Engineer: The target is 2,5-diamino-6-(ribosylamino)-4(3H)-pyrimidinone 5'-phosphate reductase from Candidatus Marsarchaeota: MRPYTILNFAMTVDGKIASYTGESSISSELDKRRVHELRASVDAVVVGSNTVLVDDPRLDVRYVEGRDPLKVVVDGSLKIPLNSRLVTLYPGKLIVGCTQKADAGKVRELESRGVRLVRCGVGEHVDLPFFFEKLYELGIRRVLVEGGGELNWHLLVNGLINEVQLTVAPFIVGGKDAITPVEGKGFPYIKDGFKLRLTEVKQIGEEVILHYSVTGR

The starting nanobody, numbered sequentially along its chain: QVQLQESGGGLVQAGGSLRLSCAASGTIFSQHNFGWYRQAPGKEREFVAAIRGNGKTFYADSVKGRFTISRDNAKNTVYLQMNSLKPEDTAVYYCAVLLGDDGDGDPNDYWGQGTQVTVSS

Predicted starting complex, target first:
């Protein structure tokens, strides 16, 4: 059994989630409220370790009234900094999925601060299907994934995403090195990719919100 | 909380060189993205150079080949080496840490106060 999982991101019209410098001021205040409503509607928010290292996010609910979710980081080699906001502000709500290669001393330090460590896998990468089963065993039923692009790819490849929600913001930023919502190896043919079924289209100001169910490959 | 302090600006003749420094304090991670921007009198702030957490560097066309951005993570300092300076490079130069604000943005995308660079002909 695995949680119902929603992948959410905002992108420019040309499919970028950040410019080539890494700047990512894409979302309107209205879209930030929508995202915080999503955070309040789920049991946990999941991000990859690079998102923590680049953005130092809080993953809390501030733009709306609502329940504060658990925070989950997928971090095979346990790169999360001890002074990151997730560790300093929310240690009792933080779950980190790592592998057996994680430094034992760092595991002990994080646990002494109240962080829950879940070891899933023996290699460099978290065993994502197994990790999501562990999240379900912990009582987590609904999950929001907020990136990044490598994590999104691996979750899709493992069939762990049920629904995609995205905002198309009214910008074209370009750049061959700009950052995209789903990274990873990719497929050589579009027909080999993940087929989606459109379930909702909504316009909010100059933004378009799209909902898709994931039907398979 | 992040604070940025630029230094190294000044008056220099065309063809000369300057090295700008941006000392960062507070919670700084080696994967943070940094940029240099500049604003000449009466003009909008424009991009000069960036260095991403993975070490990739990017430059505006107007400075490519003349300017080099680098970072020293041990000192939490970002540098801009400026060679072959032209009068058109005269501006206040700003250092920035660029953090995401995808619904979680704390308004702590941080900019320094700026340092004046003046290139005389």

Analyst: All structures and binding outcomes here are computed, with no experiment behind them.

Engineer: What is your verdict on D101E in CDR3: a help, a hindrance, or neither?

Analyst: A predicted hindrance. Asp101 forms a salt bridge with the target's Lys32, whereas glutamate only grazes it, and the binder's Gly103 loses its backbone hydrogen bond to His36. The longer side chain may fit this loop poorly.

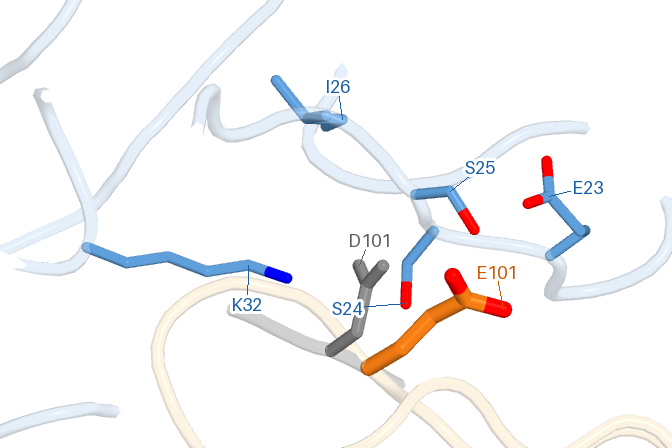
D101E near target Ser24, Ser25 and Lys32, with the old side chain gray, the new one orange and target residues blue. Each close-up shows one of several predicted models, with close polar atoms joined by dashes; the discussion ignores those that don't recur across predictions.

Engineer: Is N33Y in CDR1 likely to harm binding?

Analyst: Yes, the predicted harm is large. Tyrosine rests against the target's Thr21 and Gly22, which asparagine only brushes, but the binder's Ala50 and Arg52 lose their packing on Thr21. The ring seems to crowd out its neighbors.

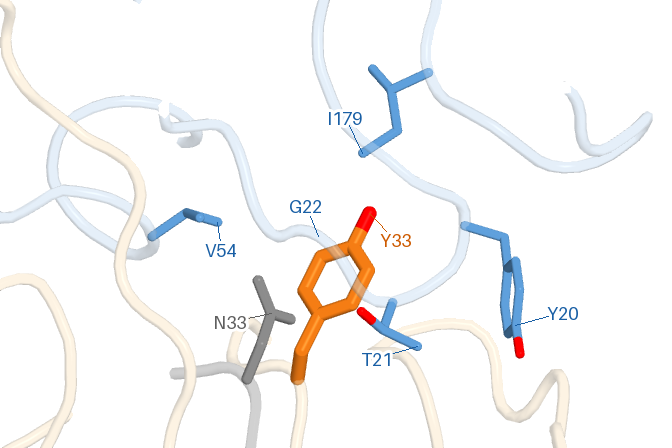
N33Y beside target Thr21, Gly22 and Val54.

Engineer: In what direction, if any, does L98H in CDR3 move binding?

Analyst: Upward, as modelled, so this candidate becomes the reference. Both side chains lie against the target's Glu23, and the binder's Asp109 now sits near that like charge. A polar ring may suit an acidic neighbor better than leucine does, though the contacts don't establish why.

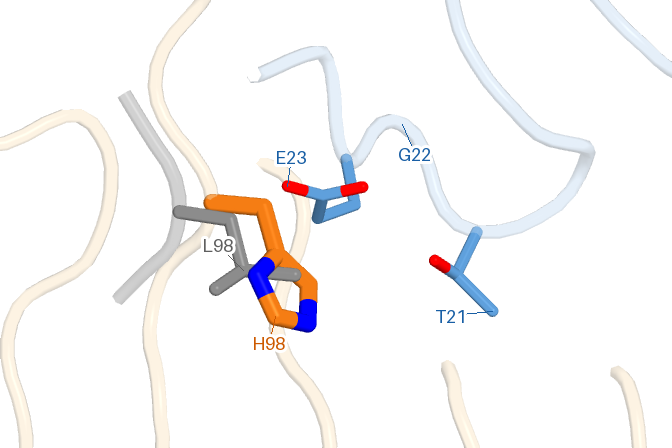
L98H beside target Thr21, Gly22 and Glu23.

Engineer: Could N33R weaken the interaction?

Analyst: Yes, it is expected to weaken it greatly. Arginine keeps asparagine's contact with the target's Gly22, hydrogen-bonds to its backbone and reaches Val54, but the binder's Arg52 comes off Ile179. As with tyrosine, bulk here appears to disturb Arg52.

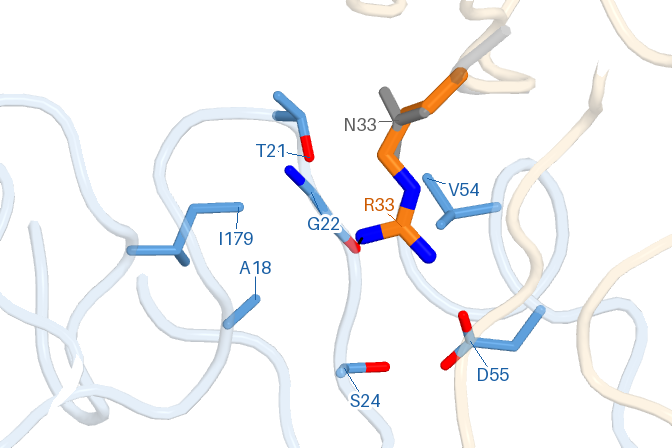
N33R near target Gly22, Val54 and Ile179.

Engineer: Does G103Y in CDR3 help, hinder, or do neither?

Analyst: It helps in the prediction and joins His98 in the reference. The backbone hydrogen bond to the target's His36 survives, while the ring packs against Ser27, Lys32 and Val35, probably filling space that glycine leaves empty. The binder's Asp104 also gains a salt bridge with Arg85.

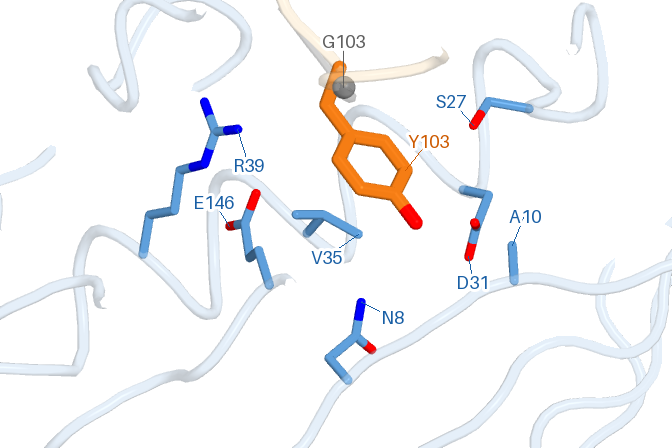
G103Y among target Ser27, Asp31 and Val35.

Engineer: Is R52K/L99M/D109L likely to be harmful?

Analyst: Yes, likely very harmful. In CDR2, Arg52 hydrogen-bonds to the backbones of the target's Tyr20 and Asp177 and packs on Thr21 and Ile179; lysine keeps only the Asp177 bond. In CDR3, Met99 loses leucine's backbone bond to Ser24. Leu109 removes the like charge near Glu23 but makes no lasting contact. No one change can be blamed.

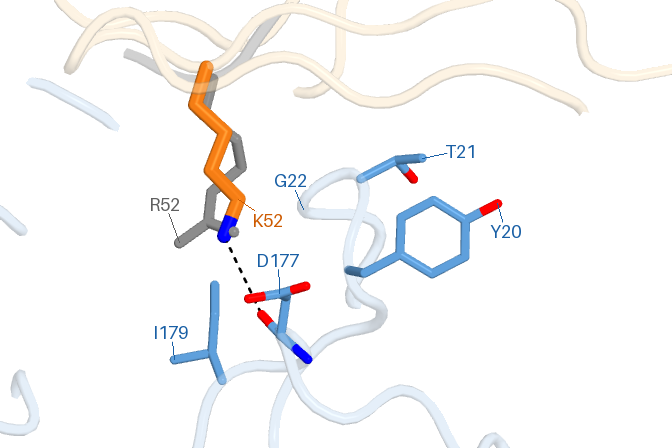
R52K near target Tyr20, Thr21, Asp177 and Ile179.

Engineer: Which way does R52K/G100S/Y103R move binding?

Analyst: Sharply downward, by prediction. Ser100 adds hydrogen bonds to the target's Ser24 and Asp55. Arg103 retains tyrosine's contacts and forms a salt bridge with Asp31, though it nears the positive Arg34. Lys52, however, hardly reaches arginine's former partners. Both candidates containing R52K fare badly, which casts suspicion on it without isolating it.

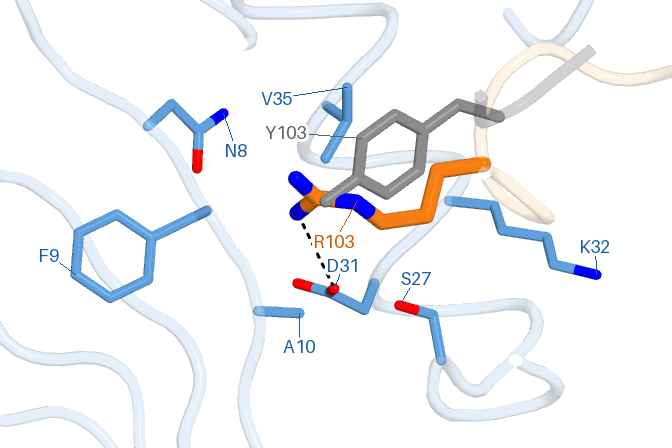
Y103R among target Ser27, Asp31, Lys32 and Val35.

Engineer: Could F58Y in CDR2 weaken the interaction?

Analyst: Unlikely; predicted binding stays similar, and the reference keeps phenylalanine. Either ring packs on the target's Tyr20 and Asp177. The hydroxyl adds a hydrogen bond to Asp177, perhaps merely replacing one with water.

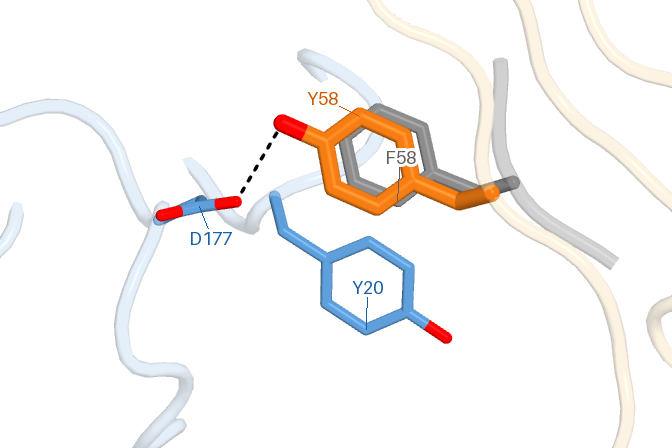
F58Y beside target Tyr20 and Asp177.

Engineer: And your verdict on D101G?

Analyst: Neither help nor hindrance in the model, so aspartate stays. Glycine preserves the backbone bond to the target's Ser24 but gives up hydrogen bonds to Ser27. The side chain thus seems dispensable, suggesting that glutamate's earlier trouble lies in its length.

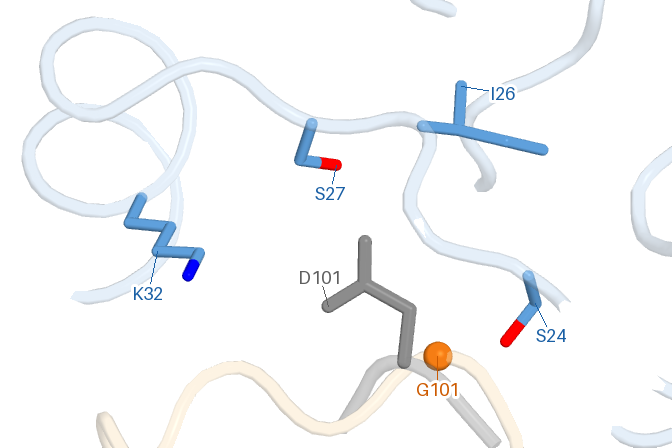
D101G near target Ser24, Ser27 and Lys32.

Engineer: Is R52Y likely to hurt?

Analyst: Yes, severely, according to the prediction. No reliable binding pose emerges, so the new contacts can't be described. A rigid ring presumably cannot replace arginine's reach and its hydrogen bonds to the target's Tyr20 and Asp177 backbones.

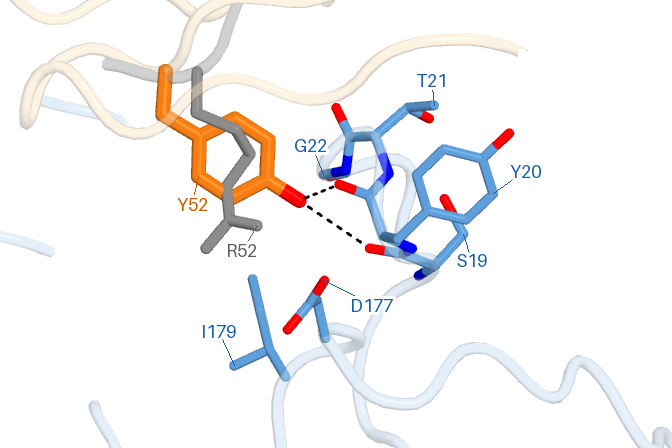
R52Y with target Tyr20, Thr21, Asp177 and Ile179.

Engineer: Where does D104P in CDR3 take binding?

Analyst: Downward, as computed. Asp104 forms salt bridges with the target's Arg39, Arg62 and Arg85. Proline loses these and lies against Lys32, His36 and Tyr63 instead, while the binder's Leu99 and Asp101 let go of Ser24. Losing the charge and constraining the backbone could both contribute.

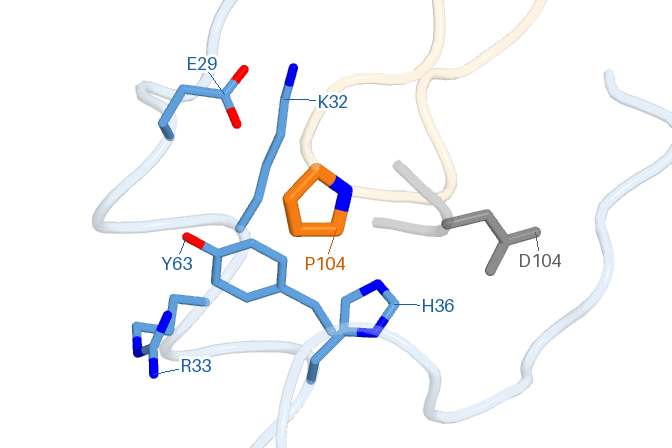
D104P near target Lys32, His36 and Tyr63, with the old binder laid onto the new pose.

Engineer: Could H32N in CDR1 weaken the interaction?

Analyst: Unlikely; it should stay similar, and the change isn't kept. Histidine's packing on the target's Val54 gives way to a hydrogen bond with the Leu53 backbone. CDR3 loses backbone bonds to Ser24 and Asp55 but gains a salt bridge from Asp101 to Arg39, so the effects may cancel.

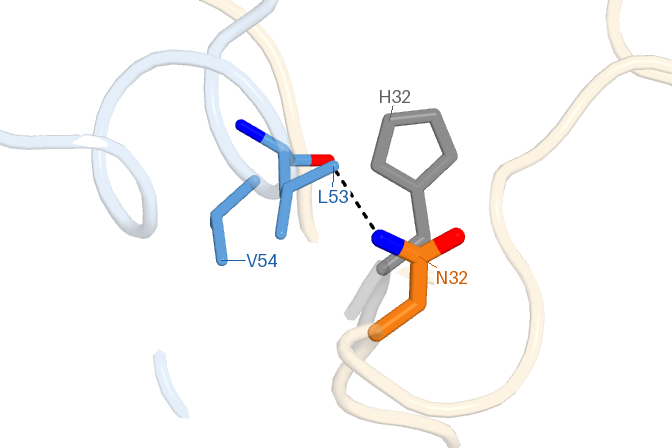
H32N beside target Leu53 and Val54.

Engineer: With His98 and Tyr103 in place, is N33Y a help, a hindrance, or neither?

Analyst: A predicted hindrance again. Where asparagine touches the target's Gly22, tyrosine also covers Thr21 and Ile179, and the binder's Arg52 loses exactly those partners. That supports the idea that they compete for space.

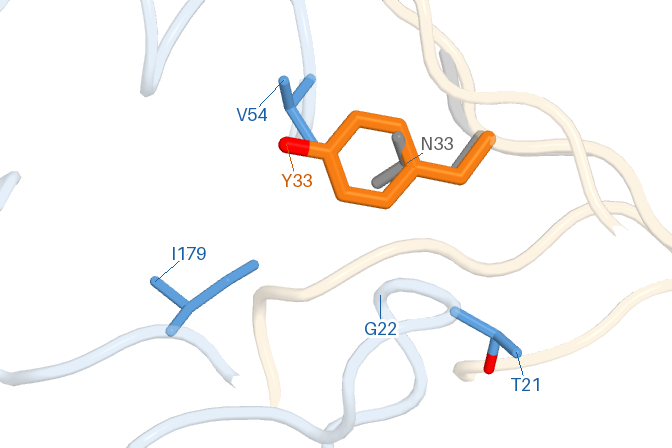
N33Y beside target Thr21, Gly22 and Ile179.

Engineer: Is H32Q/F58Y/D101N likely to be harmful?

Analyst: No, likely neutral, leaving the reference as it is. Gln32 keeps the packing on the target's Val54 and adds a bond to its backbone, and Tyr58 bonds to Asp177. Asn101 leaves Ser24 and Ser27 for Pro57, while the binder's Asp102 takes over at Ser27, possibly compensating.

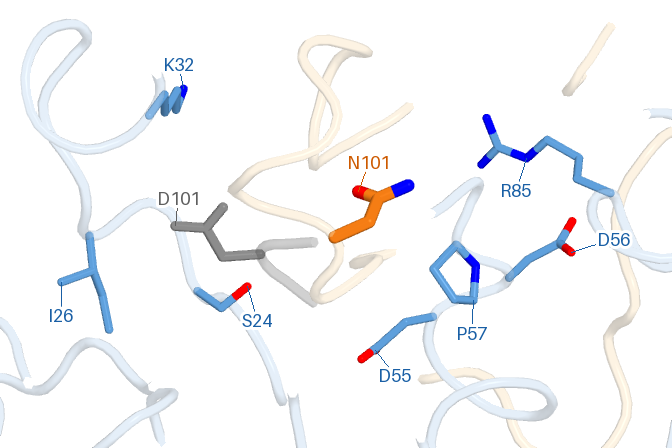
D101N near target Ser24, Asp55 and Pro57.

Engineer: In what direction does N108H in CDR3 move binding?

Analyst: In none; the prediction stays put, and asparagine remains. It only skims the target's Ser24 and Ser25, whereas histidine packs against Ser25 and hydrogen-bonds to it. The binder's Asp104 loses its salt bridge with Arg85, which may offset that gain.

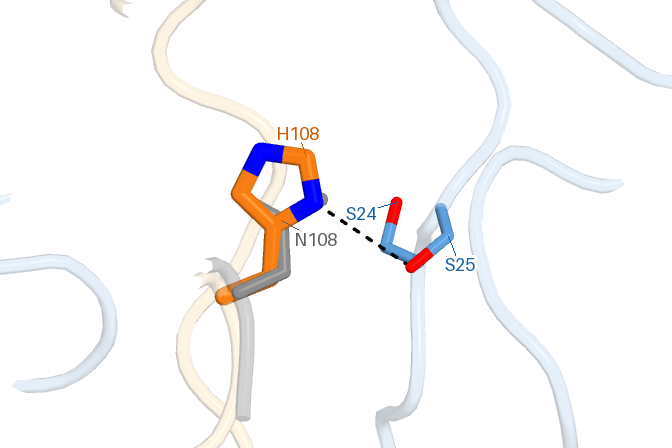
N108H beside target Ser24 and Ser25.

Engineer: Could H32R/F58Y/D102R weaken the interaction?

Analyst: Unlikely; it should strengthen it, and this candidate becomes the reference. Arg32 adds a backbone-directed hydrogen bond to its packing on the target's Val54, and Tyr58 bonds to Asp177. In CDR3, Arg102 still lies against Asp55 and Pro57 and gains a bond to the Asp55 backbone. Yet it trades aspartate's salt bridge with Arg85 for a like-charge approach, and the binder's Asp104 loses its bridge to Arg62, so the contacts don't fully explain the gain. F58Y alone is neutral, which points toward the arginines or the combination, but neither arginine is tried alone.

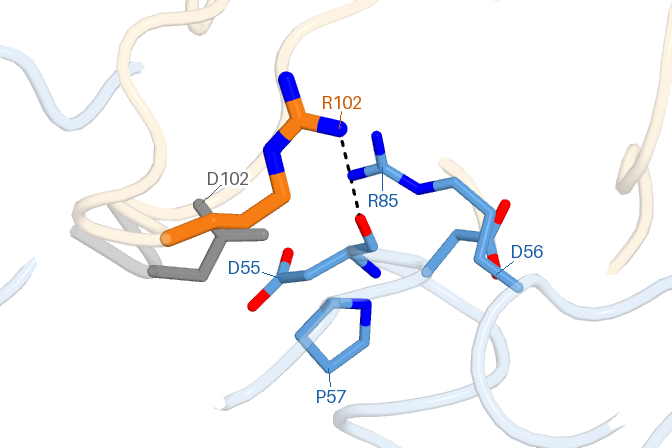
D102R near target Asp55, Asp56, Pro57 and Arg85.

Engineer: Which design is best overall?

Analyst: The one carrying H32R/F58Y/L98H/D102R/G103Y, with a confidently modelled interface and far better predicted binding than the start: QVQLQESGGGLVQAGGSLRLSCAASGTIFSQRNFGWYRQAPGKEREFVAAIRGNGKTYYADSVKGRFTISRDNAKNTVYLQMNSLKPEDTAVYYCAVHLGDRYDGDPNDYWGQGTQVTVSS

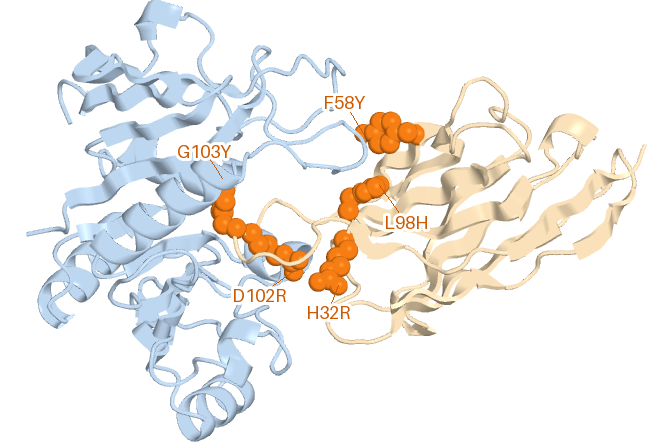
The final complex, with the target pale blue, the binder pale orange and side chains that differ from the start as orange spheres.

Engineer: So what does this target want from a binder?

Analyst: Around the target's Tyr20, Thr21, Asp177 and Ile179, the predictions favor arginine at binder position 52, a compact asparagine at 33 and either phenylalanine or tyrosine at 58. The binder's Phe47, Ala50 and Lys56 also contact that patch, though they are never varied.

In CDR3, they favor histidine at 98 against the target's Glu23, tyrosine at 103 against Lys32 and Val35, and aspartate at 104 facing the target's arginines, alongside the unvaried Asp106. Arginines at 32 and 102 are favored as a set with Tyr58, while 108 tolerates histidine and 101 tolerates glycine.

They argue against replacing Arg52, adding bulk at 33, lengthening Asp101 to glutamate or putting proline at 104. Extra contacts often bring no predicted gain when neighboring residues lose theirs.